# Substitutions in a nanobody against Vibrio TusA

The target is a sulfurtransferase TusA family protein from Vibrio.

Target sequence: MKLKQLDAKSVKCPDLTVVVRRFIFREIASDCVAHVITCEPLSTERISHMVHQLEWELLSQHVENGEYHFLIRKP

Starting nanobody (numbered sequentially along the chain): QVQLVESGGGLVQAGGSLRLSCAASGRTISTYTMGWFRQAPGKERDIVAAILGSTTIKYYADSVKGRFTISRDNAKNTVYLQMNSLKPEDTAVYYCNAQLPPTGYRPGYESWGQGTQVTVSS

Backbone model:
């Protein structure tokens, strides 16, 4: 199992879920964990809803130093 | 630009402990996502543990949770893997990994060490 990351700290709300969804669809195989980093204040709500809606697995979510960190896997 | 050298591997009996070290040079690793991966013969390289970016956030594979601890010493530019309650299935070559993630404007960066063998006998 691999770990691949996206630094989306510069991405704001109209584009945030589009950018994250595109990254995971394009770059994350089933044997890979996506690590996504955001700064947008609504990230927890928006990313977790997107992950649930797409039936992906949210392995963890954390906030530290104004950064939102998500670990996501495709089933 | 980041060179990684693992050390601390060896032969240990089941139930034993080992501490792996990954010394980094060329760049400071304080903002990198640092990880340990392992590869058993005939298997793919799998993530074991990671420290996410400049944060204290850590990830562990389910098979090692509660037994292994990853840590980072920024002053020594070194990452550690404390391995307790070792089992024969932990036998593998362990690799240190350093990553800077891609942004919307640049590709990411990744570097690997050459690995250190851990062998757990029953």
């Amino acid at each position: 199992m691999k770990l691949k990351q996206l630094d989306a700290k510069s991405v704001k709300c109209p584009d945030l879920t589009v950018v994250v969804r595109r990254f995971i669809f394009r770059e994350i195989a089933s044997d890979c964990v996506a690590h996504v980093i955001t700064c947008e204040p609504l990230s927890t709500e928006r990313i977790s809803h997107m992950v649930h809606q797409l039936e992906w697995e949210l392995l963890s979510q954390h906030v530290e130093n104004g950064e939102y960190h998500f670990l996501i896997r495709k089933p | 630009q980041v060179q990684l050298v693992e050390s601390g591997g060896g032969l240990v009996q089941a139930g034993g402990s080992l501490r792996l070290s990954c010394a980094a040079s060329g760049r400071t690793i304080s903002t990198y996502t640092m990880g340990w991966f392992r590869q058993a013969p005939g298997k793919e390289r799998d993530i074991v543990a990671a420290i996410l970016g400049s944060t204290t956030i850590k990830y562990y594979a389910d098979s090692v949770k509660g037994r292994f601890t990853i840590s980072r010493d920024n002053a020594k530019n070194t990452v550690y893997l404390q391995m307790n309650s070792l089992k024969p299935e932990d036998t593998a070559v362990y690799y240190c990994n350093a990553q800077l993630p891609p942004t919307g404007y640049r590709p990411g960066y990744e570097s690997w060490g050459q690995g250190t063998q851990v062998t757990v006998s029953s």

Every structure and outcome here comes from computation, not from an assay.

## T55->P and T103->L

Checked T55->P and T103->L in silico; the pair looks like a downgrade, so the starting design remains the parent sequence. The binder's T55, in CDR2, rests against target E64, and its T103, in CDR3, against target D7. The mutant has no reliable docked structure. Removing small polar side chains beside acidic residues may be costly, and proline also restricts the backbone, but either substitution could be responsible.

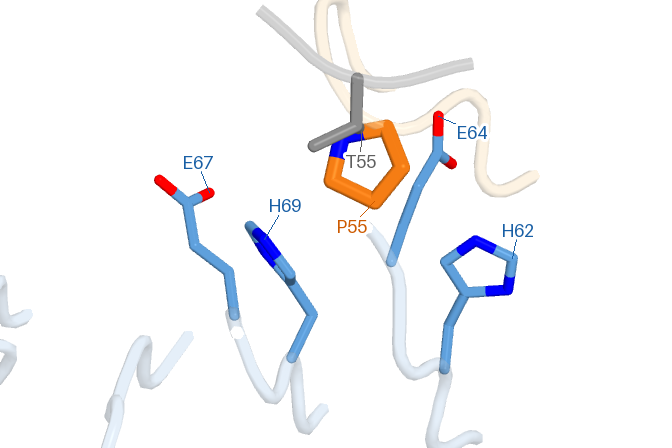
T55->P near target H62, E64, E67 and H69, with the old side chain gray, the new one orange and target residues blue. Dashes in these pictures mark polar contacts in a single prediction; only those that persist from model to model count as bonds in the text.

## L52->F and P102->N

For L52->F with P102->N, predicted binding improves. In CDR2, L52 touches target H35 and L71; phenylalanine keeps both and reaches target L3, plausibly filling a mostly nonpolar patch better. In CDR3, P102 has a backbone hydrogen bond with target D7, whereas N102 only grazes that residue. The contacts point toward the ring, though neither change is tested alone. Both enter the parent sequence.

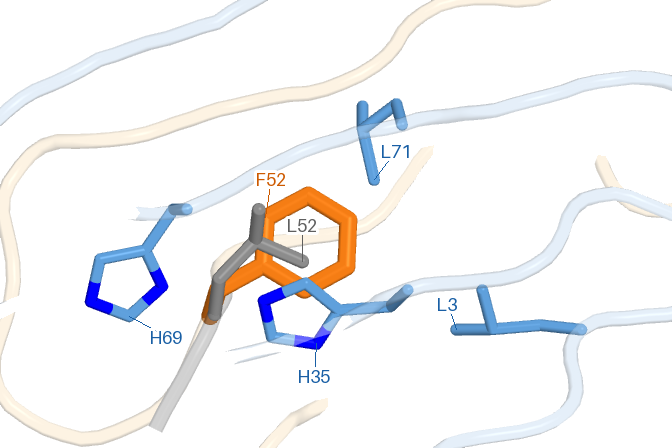
L52->F beside target L3, H35, H69 and L71.

## T33->Y and P101->K

With T33->Y and P101->K, the binder is predicted to hold the target far more loosely. T33, in CDR1, hydrogen-bonds to target Q5, while P101, in CDR3, lies against target Q5 and D7. No dependable pose emerges for the mutant. Two much larger side chains may crowd Q5, even though lysine could in principle pair with D7. Neither is kept.

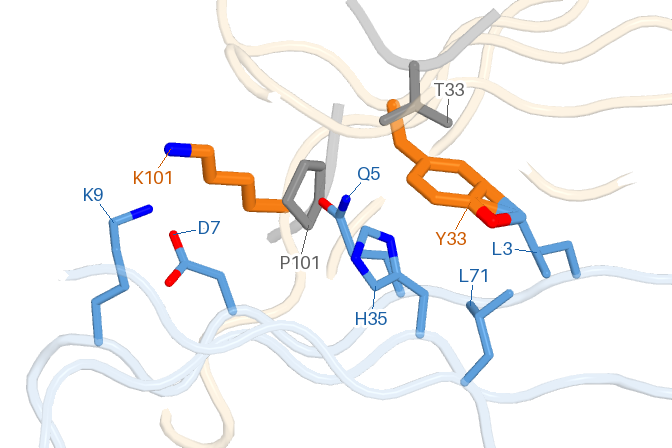
T33->Y and P101->K with target L3, Q5, D7, K9, H35 and L71.

## F52->L and T55->S

In silico, F52->L with T55->S looks like a large downgrade and is dropped. The binder gives up the ring that touches target L3, H35 and L71, along with the methyl group of the threonine beside target E64. The model cannot place this mutant with confidence. Both substitutions shrink CDR2 side chains, so poorer packing is a possible cause.

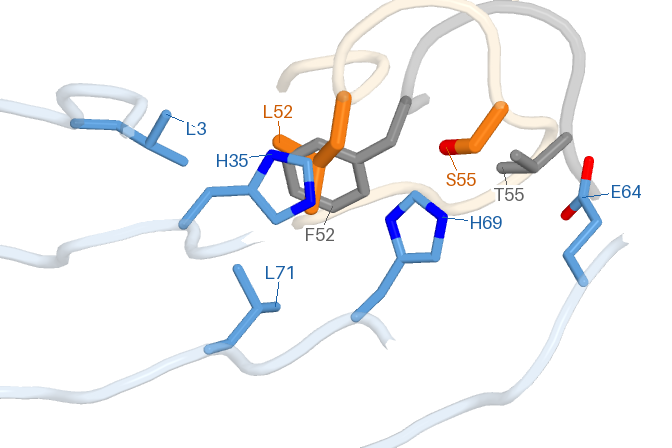
F52->L and T55->S with target L3, H35, E64, H69 and L71.

## T55->I and I57->R

For T55->I with I57->R, modelled binding deteriorates sharply. In the parent sequence, T55 meets target E64 and I57 lies against target H62 and H69. The mutant's docking is too uncertain to read. Isoleucine removes a hydroxyl beside an acid, and arginine puts a charge where hydrocarbon met the histidine rings. Either might be unwelcome, and both are discarded.

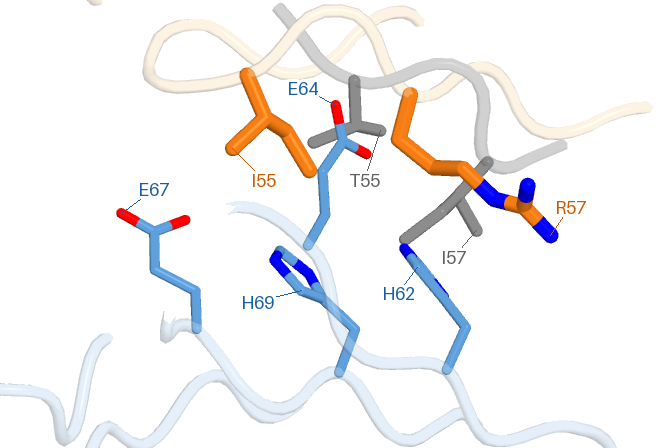
T55->I and I57->R near target H62, E64, E67 and H69.

## G104->I

As for G104->I, the mutant is predicted to bind much more tightly and becomes the parent sequence. The CDR3 glycine has no consistent target contact, but isoleucine makes a nonpolar one with V11, in a target loop. The binder's N102 also gains backbone-to-backbone hydrogen bonds with target Q5 and D7, and a further bond to the Q5 backbone. My reading is that replacing a flexible glycine with a hydrophobic anchor helps seat CDR3 along the target strand.

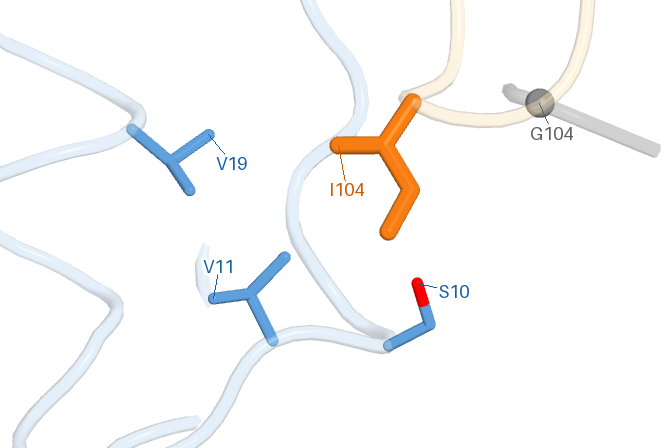
G104->I near target S10, V11 and V19, with the old binder laid onto the new pose.

## P107->S

Checked P107->S in silico; it looks like a downgrade, so proline stays. Neither residue at this CDR3 position touches the target consistently, and the contacts do not explain the result. Proline may help hold the loop in shape.

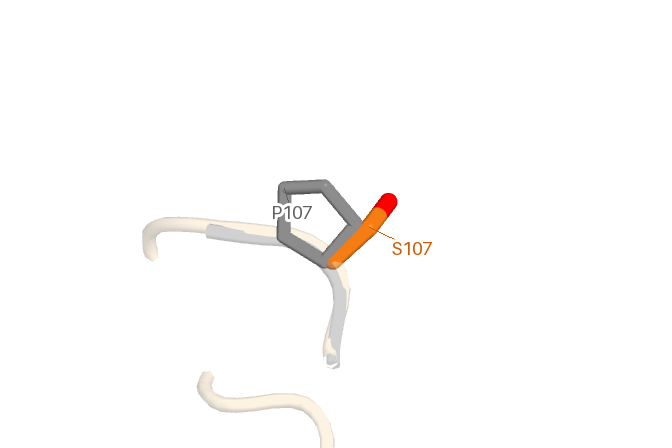
P107->S, with no target residue close enough to be drawn.

## A50->I and F52->L

With A50->I and F52->L, predicted binding is essentially unchanged. In CDR2, A50 only brushes target L3, while I50 sits firmly against it. L52 retains target H35 and L71 but lets go of L3. In the binder's framework, D46 adds contact with target M1, and I47 with target K2 and V33. Position 50 may be taking over the job of covering L3, which would make the ring at 52 replaceable. The parent sequence keeps A50 and F52.

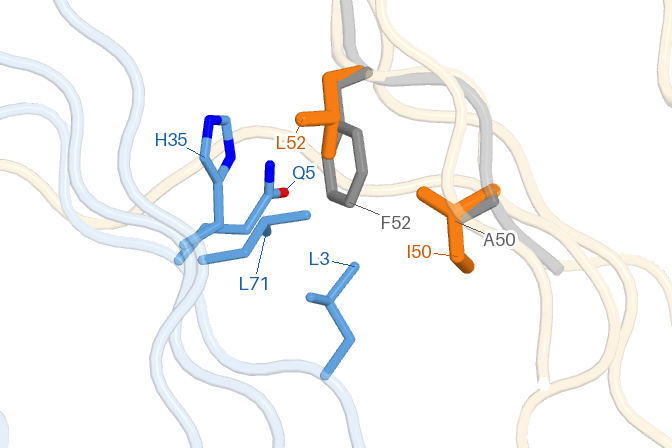
A50->I and F52->L with target L3, Q5, H35 and L71.

## F52->P and T103->A

The mutant carrying F52->P and T103->A is expected to bind far more loosely and is set aside. It loses the ring against target L3, H35 and L71, trims a CDR3 side chain, and yields no trustworthy complex. Proline probably covers that patch poorly and may distort CDR2, though T103->A could contribute.

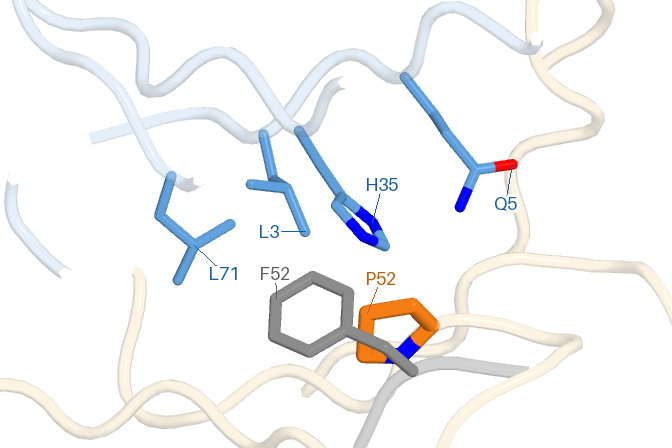
F52->P beside target L3, Q5, H35 and L71.

## A50->P

Run in silico, A50->P looks like a large downgrade. Like alanine, proline only skims target L3, but the binder's T55 now loses contact with target E64. Since this position can accept isoleucine, at least alongside L52, I suspect the backbone more than size: proline lacks an amide hydrogen and could disturb the strand leading into the CDR2 loop. A50 stays.

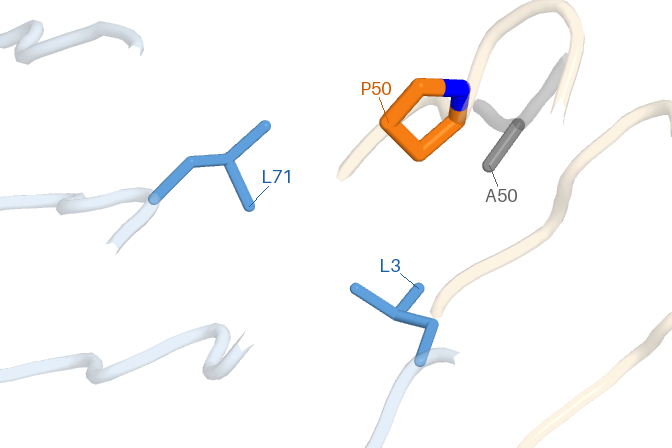
A50->P near target L3 and L71.

## I57->F and Y59->F

For I57->F with Y59->F, computed binding improves. In CDR2, F57 keeps the isoleucine's contacts with target H62 and H69 and extends to S60, Q61 and L71. F59 retains target L71 and trades the tyrosine's V33 contact for M1. The binder's framework R45 loses its backbone hydrogen bond with target M1. Broader aromatic coverage of the target's strands may outweigh that loss, although the credit cannot be divided. Both join the parent sequence.

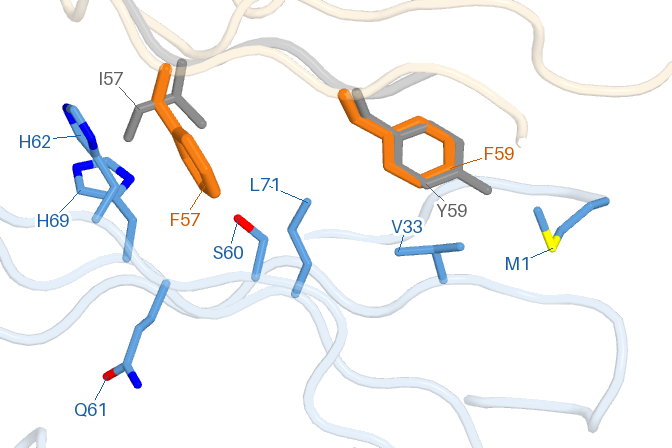
I57->F and Y59->F with target M1, V33, S60, Q61, H62, H69 and L71.

## A50->M and P101->T

With A50->M and P101->T, the predicted grip on the target is far looser. Locally things look fuller: M50 presses against target L3, T101 adds target L6 to the proline's Q5 and D7 contacts, and the binder's T103 meets D7. However, binder I47 loses its backbone hydrogen bond with target M1 and its contact with L3, and F57 leaves target Q61. The new contacts may come at the price of shifting the binder. Neither substitution is kept.

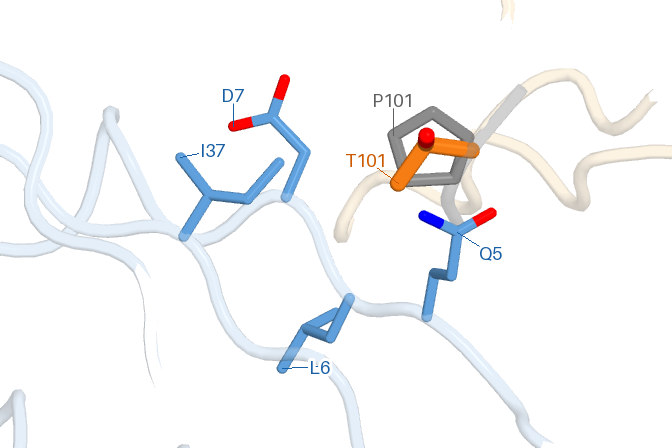
P101->T beside target Q5, L6, D7 and I37.

## S54->L and T56->N

Checked S54->L and T56->N in silico; together they look like a major downgrade. In CDR2, S54 has only slight contact with target E64, but T56 sits against it and hydrogen-bonds to it through both backbone and side chain. The mutant has no credible pose. Asparagine may not reproduce the threonine's geometry, or leucine may suit the acidic neighborhood poorly. The parent sequence stands.

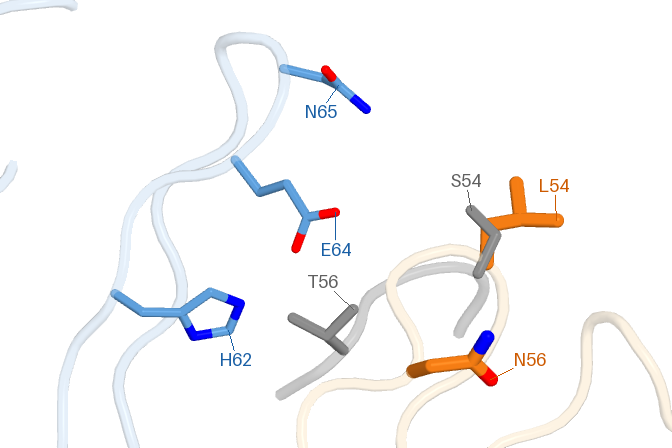
S54->L and T56->N near target H62, E64 and N65.

## T33->N and Y105->R

For T33->N with Y105->R, predicted binding falls steeply, and neither is retained. N33 preserves the threonine's hydrogen bond and packing with target Q5. In CDR3, Y105 just brushes target S10, while R105 finds no steady partner. The binder's T103 gains contact with target D7, but its Q99 loses a hydrogen bond to the backbone of target L3. That loss may matter; the substituted residues' own contacts explain little.

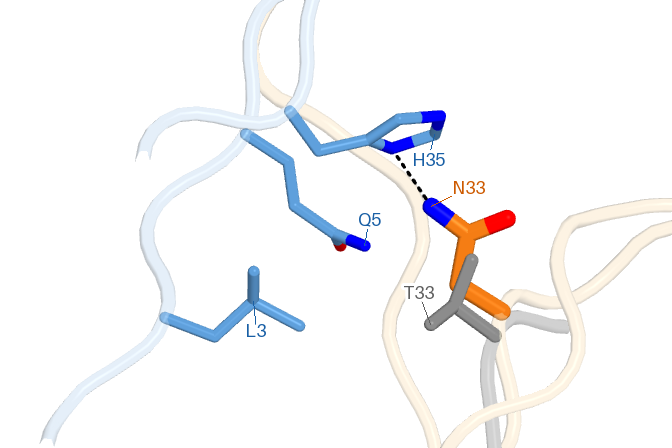
T33->N beside target L3, Q5 and H35.

## F57->L and Q99->I

The mutant with F57->L and Q99->I is modelled as binding much more loosely. L57 keeps target H62, H69 and L71 but not S60 or Q61. In CDR3, isoleucine cannot make the glutamine's hydrogen bond to the target L3 backbone and only grazes L3 and Q5. Binder P101 also loses target D7, and N102 its bonds to Q5, suggesting that CDR3 has loosened. New contacts, including a salt bridge from binder D62 to target R73, do not compensate. Both substitutions are dropped.

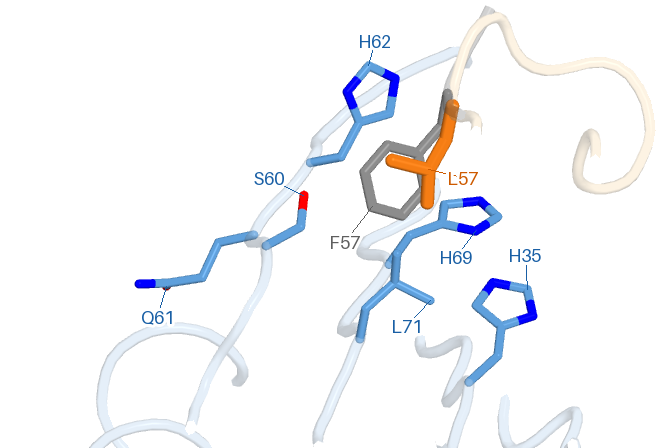
F57->L with target H35, S60, Q61, H62, H69 and L71.

## T56->V and F59->I

In silico, T56->V with F59->I comes out as a large downgrade and is not adopted. Valine resembles threonine without the hydroxyl, and the hydrogen bonds to target E64 disappear. I59 loses target M1 and scarcely reaches L71. Binder F52 also leaves L71, while F57 leaves target S60 and Q61. The three rings may support one another, but the lost E64 bonds could equally explain the result.

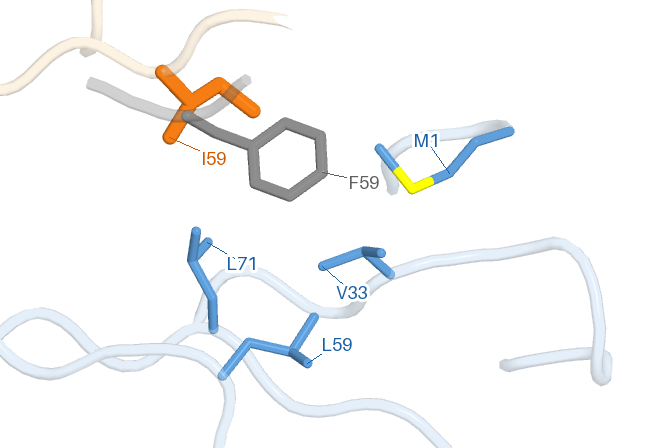
F59->I near target M1, V33, L59 and L71.

## F57->L and N102->Q

For F57->L with N102->Q, predicted binding holds about level, so the parent sequence is unchanged. L57 again gives up target S60 and Q61. Q102 keeps the backbone-to-backbone bonds with target Q5 and D7, loses the extra bond to Q5, and touches target L6 and F23. Binder F59 adds target V33 and L59, and binder D62 pairs with target R73. Leucine can thus be tolerated at 57, which casts suspicion on Q99->I in the earlier pairing, although Q102 may be compensating here.

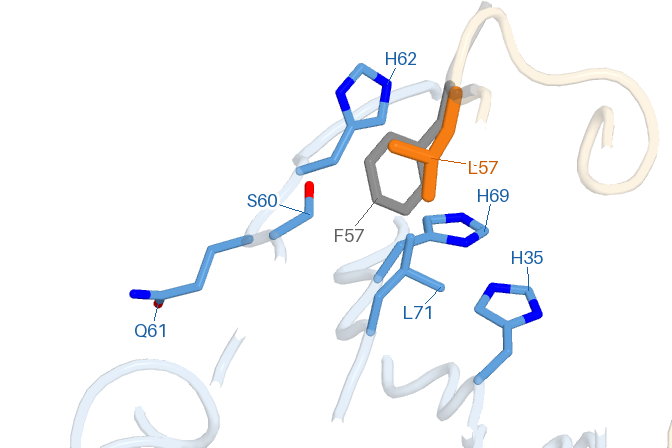
F57->L beside target H35, S60, Q61, H62, H69 and L71.

## The resulting design

The best design carries L52->F, I57->F, Y59->F, P102->N and G104->I. It has a confidently modelled interface and is predicted to bind far better than the start.

Final sequence: QVQLVESGGGLVQAGGSLRLSCAASGRTISTYTMGWFRQAPGKERDIVAAIFGSTTFKFYADSVKGRFTISRDNAKNTVYLQMNSLKPEDTAVYYCNAQLPNTIYRPGYESWGQGTQVTVSS

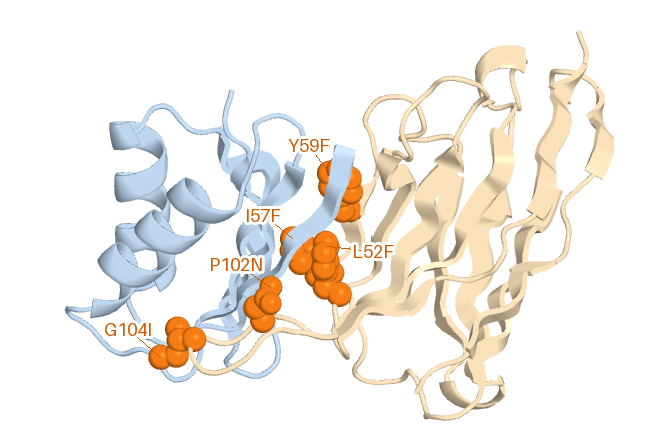
The final complex, with the target pale blue, the binder pale orange and side chains that differ from the start as orange spheres.

## What this target wants from a binder

The predictions favor nonpolar coverage of the target's strands around M1, L3, H35, H62, H69 and L71. Phenylalanines at binder positions 52, 57 and 59 supply it, helped by I47. Leucine at 52 or 57 breaks even when paired with I50 or Q102, respectively. The clearest single gain comes from isoleucine at 104, against target V11.

They also favor keeping the hydrogen bonds along the target's first strand: binder D46 and I47 to M1, Q99 to L3, T33 to Q5, and the backbone of 102 to Q5 and D7. Target E64 appears to suit small polar neighbors, with threonines at binder 55 and 56.

Avoid proline at binder position 50 and serine in place of P107, both unfavorable on their own. Mutants that replace T33, T55, T56, Q99, P101 or T103 also fare worse, as does one with proline at 52, but each carries a second substitution, so those warnings are less certain. Extra local contacts do not earn a better prediction here when the existing backbone hydrogen bonds give way.